The target is a putative tRNA (cytidine(34)-2'-O)-methyltransferase.

Target sequence: MATLNIVMVEPEIPQNTGNVARTCAATGATLHLVGPMGFTIDDKKLKRAGLDYWHLLDIRYYATLSDFFKQNTGDFFYFSTKAPRTHTQVSYPDNSYLVFGKETAGLPEELLQKNPDSVVRIPMLEEARSLNLSNAVAIGVYEALRQWDYPRLTRIGHPRSFTW

Starting nanobody, numbered sequentially along its chain: QVQLQESGGGLVQAGGSLRLSCATSTHISSGYVLAWFRQAPGKEREFVAVLRWRSGRTDYANSVKNRFTISRDNAKNTVYLQMNSLKPEDTAVYYCAAVRIIIVGSSLDLDVNWGQGTQVTVSS

The two are predicted to dock like this:
């Protein structure tokens, strides 16, 4: 089964991160959170026994973007409204990383400049500034999944009162 | 709120096997993972195994890898821990937990639901 990774770089709004975590849980993607974040992470309810409980949820935390790149290799795709191509114009191989920036500013332009062939955008009306971060992530996730033909995902539902 | 009930603990000789069960009160579809933890007398609770319900991906503590297997039965809303080649060091109360991310105010937090535990005793 192909591996999909979602990266949130310096996310600022916890509700967006919570929504993305639900999307990752529903699809089997791994979530990577790259600090510093605009909100706190609280795991006071769990005793630490030499184990990162966030890892149990397929959630990884990194203090900096540099730490993230030191620990991760694969095919990286940077989502930005500044991109010269759409998110559907690239192929997403196994172990792809879909990288999203902070709500107020997106990804640093230096990162985009270093990776020009891997920068993509979701099409939208010219007057629109951007999509909500959690919506953008969901769109990116489901394009990669569409290309992979939705591996191990339920594709047919069953109504209560009738059959299709 | 998920309610969890462990069963299957008991006394077993070293080298033996046991299968623990964790019955859940409801269908687990809201981003939960199911995990087994254990706590030996005088020690902190430690991770044993995890099953990510929707993806089916599993992980194990190094101390139990290749000896313990976590599995599920979706029809019964039940998670199992098959424990083989048991050692005296495996003696502990074993707990089932359901874990998910939640938002509390302006923080990301973990919602952890614990079972009451089942005793496993491995004699030499």
């Amino acid at each position: 089964m192909a591996t999909l990774n979602i990266v949130m770089v310096e996310p600022e709004i916890p509700q967006n991160t919570g929504n993305v975590a639900r999307t990752c849980a529903a699809t089997g993607a791994t979530l990577h959170l790259v600090g510093p974040m605009g909100f706190t992470i609280d795991d006071k309810k769990l005793k630490r026994a030499g184990l990162d409980y966030w890892h149990l949820l397929d959630i990884r935390y990194y203090a900096t973007l540099s730490d993230f790149f030191k620990q991760n290799t694969g095919d990286f795709f940077y989502f930005s409204t500044k991109a010269p191509r759409t998110h559907t114009q690239v192929s997403y191989p196994d172990n792809s990383y879909l990288v999203f920036g902070k709500e107020t500013a997106g990804l640093p332009e230096e990162l985009l400049q270093k990776n020009p062939d891997s920068v993509v955008r979701i099409p939208m009306l010219e007057e629109a500034r951007s999509l909500n971060l959690s919506n953008a992530v969901a769109i990116g996730v489901y394009e990669a999944l569409r290309q992979w033909d939705y591996p191990r995902l339920t594709r047919i539902g069953h109504p209560r009162s009738f059959t299709w | 709120q998920v309610q969890l009930q462990e069963s299957g603990g008991g006394l077993v000789q070293a080298g033996g096997s046991l299968r623990l069960s964790c019955a859940t009160s409801t269908h687990i579809s809201s981003g939960y993972v199911l995990a087994w933890f254990r706590q030996a007398p005088g020690k902190e609770r430690e991770f044993v195994a995890v099953l990510r319900w929707r993806s089916g991906r599993t992980d194990y503590a190094n101390s139990v890898k290749n000896r313990f297997t976590i599995s599920r039965d979706n029809a019964k809303n039940t998670v199992y821990l098959q424990m083989n080649s048991l050692k005296p060091e495996d003696t502990a109360v074993y707990y089932c937990a359901a874990v998910r991310i939640i938002i509390v105010g302006s923080s990301l937090d973990l919602d952890v639901n614990w079972g009451q535990g089942t005793q496993v005793t491995v004699s030499s």

Every structure and binding effect here is predicted by computation rather than measured in a lab.

With Gly31→Asp/Leu110→Ile/Asp111→Glu, the binder's predicted association with the target improves, and this becomes the working design. In CDR1, Gly31 only grazes the target, whereas Asp31 forms a salt bridge with target Arg22. In CDR3, Ile110 keeps leucine's contacts with target Leu46 and Tyr53, and neither residue at 111 makes lasting contact. The new charge pair is a plausible source of the gain, though this step doesn't isolate it.

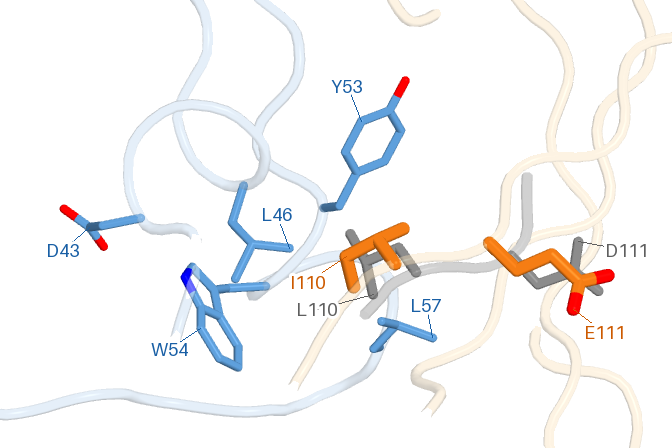
Leu110→Ile and Asp111→Glu, with old side chains in gray, new ones in orange, and target residues including Leu46 and Tyr53 in blue. The close-ups each come from a single predicted structure, whose polar contacts are dashed; the text goes by what most predictions agree on, which may be fewer bonds.

With Asp31→Gly/Asp109→Val/Ile110→Leu installed, the nanobody is expected to be an inferior binder. Gly31 gives up the salt bridge to target Arg22, and Val109 cannot replace the one from Asp109 to target Lys45. Leu110 adds contact with target Trp54, and binder Ser107 gains a hydrogen bond to target Thr40, but these apparently don't compensate. The working design stays as it is.

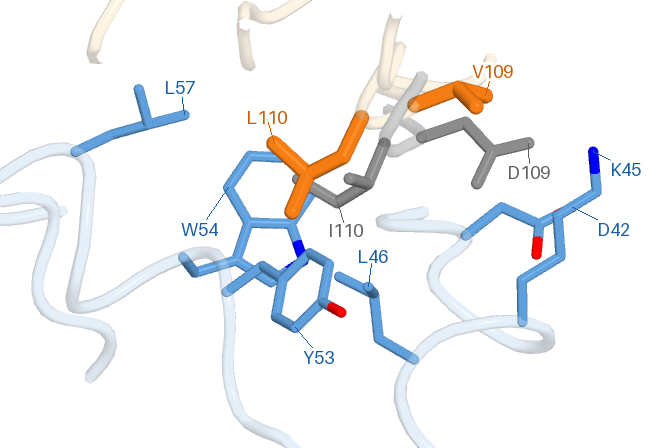
Ile110→Leu and Asp109→Val, shown with target Asp42, Lys45, Leu46 and Trp54.

Next comes Ser30→Glu/Arg57→Trp/Ser107→His/Asp109→Asn, and modelled binding deteriorates. Replacing binder Arg57 and Asp109 removes salt bridges to target Asp58 and Lys45. The untouched binder Arg52 also loses its hydrogen bonds to the backbone of target His55 and Leu56. Glu30 stays peripheral, and His107's added contact with target Asp42 seems a poor trade for so much polar bonding. The variant is dropped.

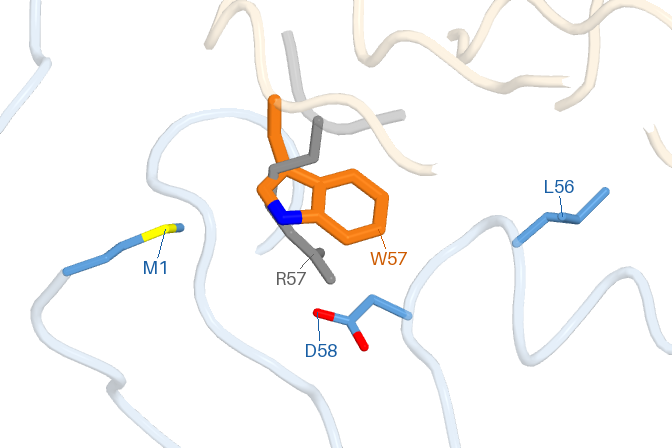
Arg57→Trp, shown with target Leu56 and Asp58.

Predicted affinity for the Asp31→Phe/Ile101→Tyr/Leu108→Phe/Ile110→Asp variant goes down sharply, and it is set aside. No reliable bound structure emerges, so only the old contacts offer clues. Binder Ile101 and Leu108 both lie against target Trp54, where aromatic rings may be too bulky. Asp110 would bring a charge up to target Leu46 and Tyr53, and Phe31 cannot form a salt bridge with target Arg22.

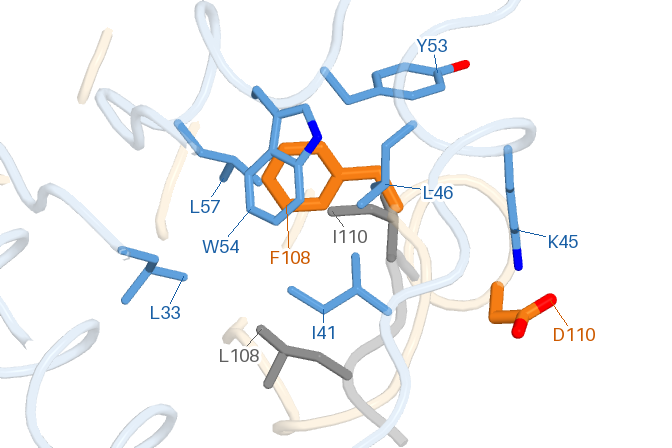
Leu108→Phe and Ile110→Asp laid onto the earlier design's pose, with target Ile41, Leu46, Tyr53 and Trp54.

Computed binding after Ser30→Asn/Arg52→Gly/Ser107→Trp is far worse than that of the working design, which is retained. In CDR2, Arg52 hydrogen-bonds to the backbone of target His55 and Leu56 while pairing with target Asp58. Glycine does none of this, and binder Arg54 loses touch with target Ala26 as well. Asn30 remains marginal and Trp107 adds contact with target Asp42, so the missing arginine is the likeliest cause.

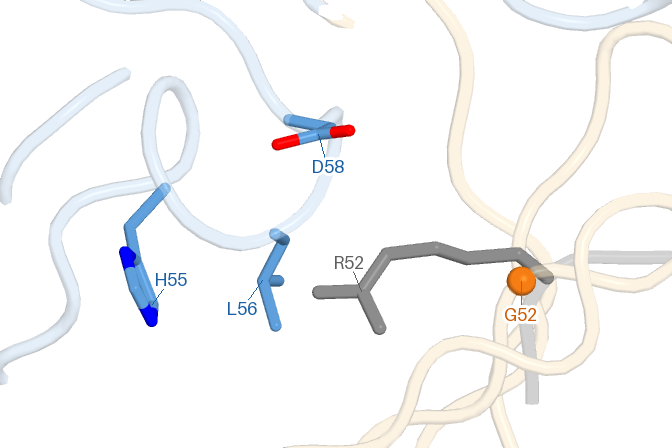
Arg52→Gly, shown with target His55, Leu56 and Asp58.

With Ile101→Leu/Val104→Ser/Asp109→Gly, the modelled association strengthens, and all three substitutions join the working design. Binder Leu101 stays against target Trp54 while trading target Ala21 for Ile59. Position 104 has no stable contact before or after, and Gly109 actually surrenders the salt bridge to target Lys45. Leucine may fit this hydrophobic patch better, or glycine may let CDR3 bend more comfortably, but the contacts don't settle it.

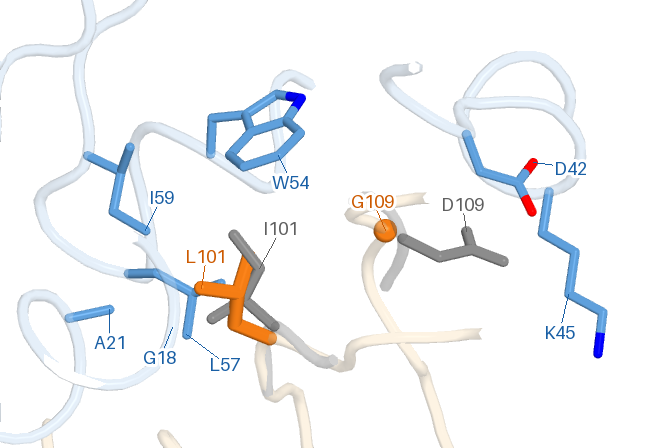
Ile101→Leu and Asp109→Gly, shown with target Ala21, Lys45, Trp54 and Ile59.

Carrying Arg54→Lys/Gly109→Ala/Ile110→Leu/Val112→Ile, the nanobody is predicted to be a weaker binder, so nothing is kept. Binder Lys54 loses arginine's contact with target Ala25, and Leu110 loses isoleucine's with target Leu57. Ala109 and Ile112 keep their predecessors' partners, but binder Leu101 and Leu108 let go of target Ile59 and Ile41, respectively. Even conservative substitutions appear able to loosen the surrounding fit.

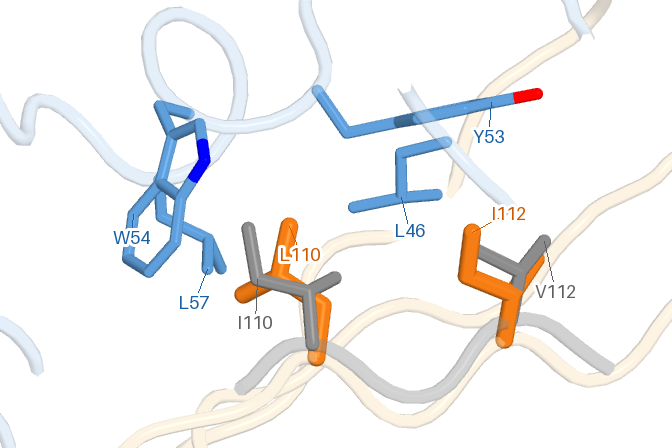
Ile110→Leu and Val112→Ile, shown with target Leu46, Tyr53, Trp54 and Leu57.

The next step is Arg100→Tyr/Leu101→Ile/Ile110→Pro, and predicted binding declines relative to the working design. Binder Pro110 no longer reaches target Leu46 or Leu57, while binder Phe37 and Leu108 lose target Tyr53 and Ile41, respectively. Position 100 stays at the fringe. Ile101 picks up target Leu57, and binder Glu111 pairs with target Lys45, but the thinner hydrophobic contact seems to matter more. The variant is discarded.

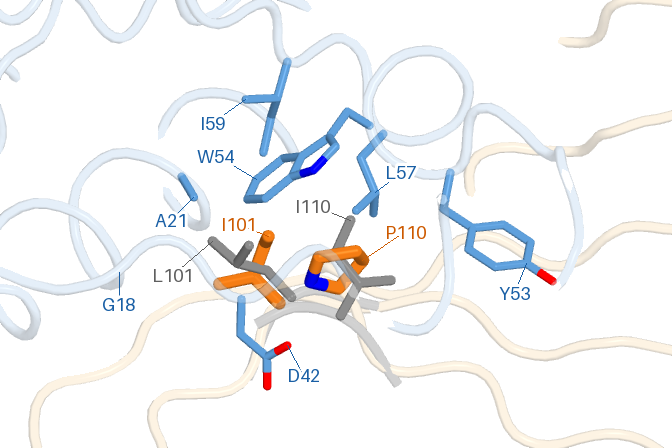
Ile110→Pro and Leu101→Ile, shown with target Tyr53, Trp54, Leu57 and Ile59.

Computed affinity for the Arg52→His/Arg100→Ile/Ile103→Thr/Ile110→Val variant falls steeply, leaving the working design unchanged. Binder His52 keeps the hydrogen bond to target Leu56 but loses the one to His55, along with the Asp58 salt bridge. In CDR3, the smaller Thr103 and Val110 lose target Gln15 and Trp54, respectively, while position 100 has little contact to give up. Shortening several interface side chains at once probably accounts for the drop.

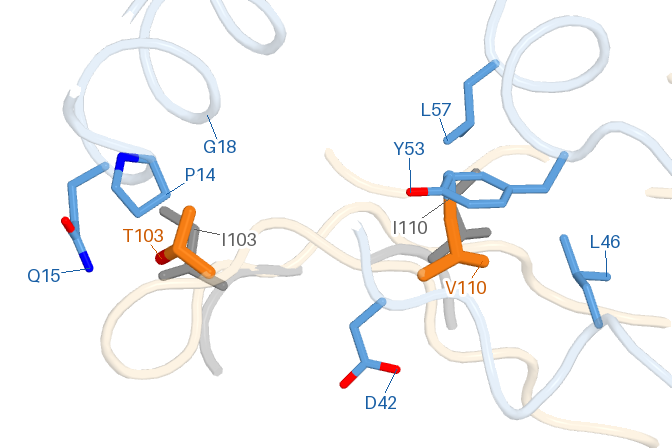
Ile110→Val and Ile103→Thr, shown with target Pro14, Gln15, Leu46 and Tyr53.

After Gly105→Ser/Ser107→Val/Leu108→Gln, predicted binding is much poorer than that of the working design. Binder Leu108 nestles among target Thr17, Phe39, Ile41 and Trp54, with its backbone hydrogen-bonded to those of target Thr40 and Asp42. Gln108 retains only Phe39 and the Asp42 bond, and now meets target Pro14. A polar amide likely suits this largely hydrophobic pocket badly. Binder positions 105 and 107 contribute little in either version, and none of the substitutions is kept.

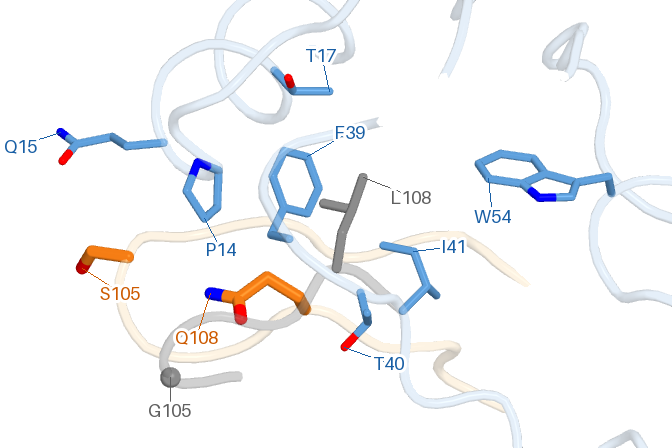
Leu108→Gln and Gly105→Ser, shown with target Pro14, Phe39, Ile41 and Trp54.

With Val33→Pro/Arg54→Leu/Ile103→Val/Gly105→Lys, association with the target is predicted to improve, giving a new working design. Binder Pro33 still rests on target Leu56 and Leu57, Leu54 on target Ala25 and Ala26, and Val103 on target Pro14 and Gln15. Lys105 only skims the surface.

The clearer gains lie elsewhere. Binder Arg57 hydrogen-bonds to the backbone of target Gly28, the Ser104 backbone bonds to target Gln15, and Leu101 reaches target Leu57. This suggests the loops settle a little differently, though no single substitution can be credited.

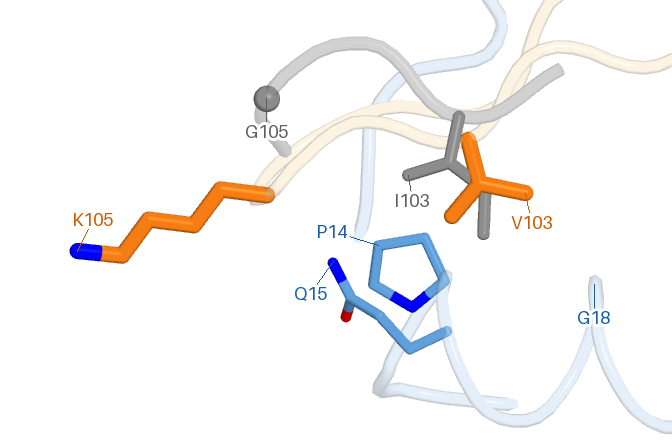
Ile103→Val and Gly105→Lys, shown with target Pro14, Gln15 and Gly18.

With Ile28→Leu/Ser30→Leu/Ile102→Val in place, the nanobody is expected to be a roughly equivalent binder. None of these loop positions holds a lasting contact with the target before or after, which probably explains the indifference. The working design carries on without them.

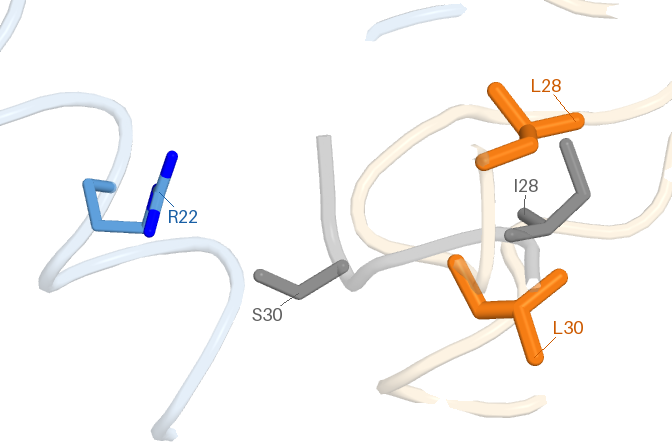
Ser30→Leu and Ile28→Leu, shown with target Arg22.

For Asp31→Tyr/Ser107→Asn/Leu108→Phe/Ile110→Ser, modelled binding deteriorates severely, and the variant is rejected. It cannot be placed on the target with confidence, so its contacts are unknown. Binder Tyr31 would forfeit the salt bridge to target Arg22, and Asn107 might disturb the contact with target Thr40. Phe108 may crowd leucine's pocket, while a small, polar Ser110 could hardly cover target Leu46, Tyr53, Trp54 and Leu57 as isoleucine does.

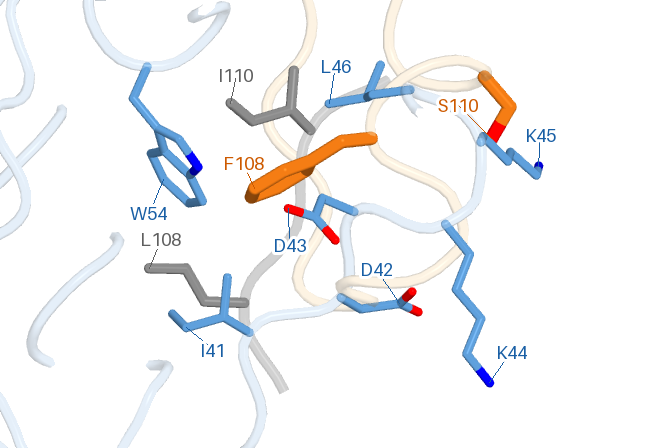
Leu108→Phe and Ile110→Ser laid onto the earlier design's pose, with target Ile41, Leu46 and Trp54.

Predicted affinity for the Arg52→Ala/Ser55→Thr/Leu108→Pro variant drops far below that of the working design, which stands. Again there is no trustworthy complex to inspect. Binder Ala52 cannot supply arginine's hydrogen bonds or charge. Pro108 would probably underfill leucine's pocket, and it lacks a backbone NH to offer the target strand at Thr40 and Asp42. Binder Ser55 only brushes the target, making its replacement a less likely culprit.

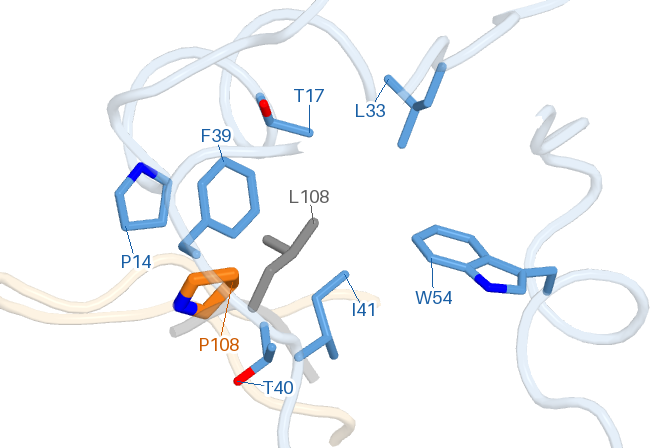
Leu108→Pro, shown with target Thr17, Phe39, Thr40, Ile41 and Trp54.

Binding after Arg52→Tyr/Arg57→Ser/Gly109→Asp/Ile110→Leu is computed to be far worse than that of the working design. Binder Tyr52 still lies against the target and bonds to its His55 backbone, but neither it nor Ser57 can form a salt bridge with target Asp58. Hydrogen bonds to target Leu56 and Gly28 vanish too, and Asp109 sits near the like-charged target Asp42. Leu110 keeps isoleucine's partners, though Leu101 loses target Ile59. The damage looks mostly electrostatic, and the variant is dropped.

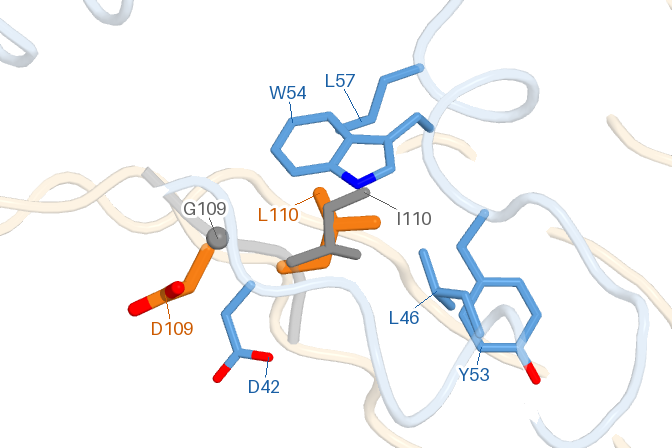
Ile110→Leu and Gly109→Asp, shown with target Asp42, Leu46, Tyr53 and Trp54.

The best design overall combines Gly31→Asp/Val33→Pro/Arg54→Leu/Ile101→Leu/Ile103→Val/Val104→Ser/Gly105→Lys/Asp109→Gly/Leu110→Ile/Asp111→Glu. It has a confidently modelled interface and is predicted to bind far better than the starting nanobody.

Final sequence: QVQLQESGGGLVQAGGSLRLSCATSTHISSDYPLAWFRQAPGKEREFVAVLRWLSGRTDYANSVKNRFTISRDNAKNTVYLQMNSLKPEDTAVYYCAAVRLIVSKSSLGIEVNWGQGTQVTVSS

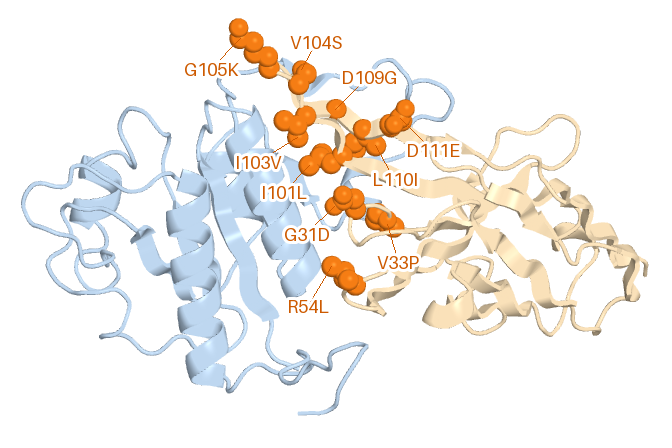
The final complex, with the target in pale blue, the binder in pale orange, and side chains that differ from the start as orange spheres.

For this target, the predictions favor a closely fitted hydrophobic center. In CDR3, that means Leu108 in the pocket by target Phe39, Ile41 and Trp54, with its backbone bonded to the adjoining strand, plus Ile110 across target Leu46 and Tyr53, and Leu101 against target Trp54 and Ile59. Binder Pro33, Phe37, Phe47 and Val50 surround target Leu56. Around that center, they favor complementary charges: Arg52 and Arg57 for target Asp58 and nearby backbone, and Asp31 for target Arg22. Glycine fares best at binder position 109.

Because the substitutions come in groups, these individual preferences remain inferences. Still, every variant that replaces binder Arg52 or Leu108 is predicted to be far worse, and every one that replaces Ile110 loses ground. The predictions argue against removing the CDR2 arginines at 52 and 57, putting aromatic, polar or proline residues at 108, and putting small or charged ones at 110.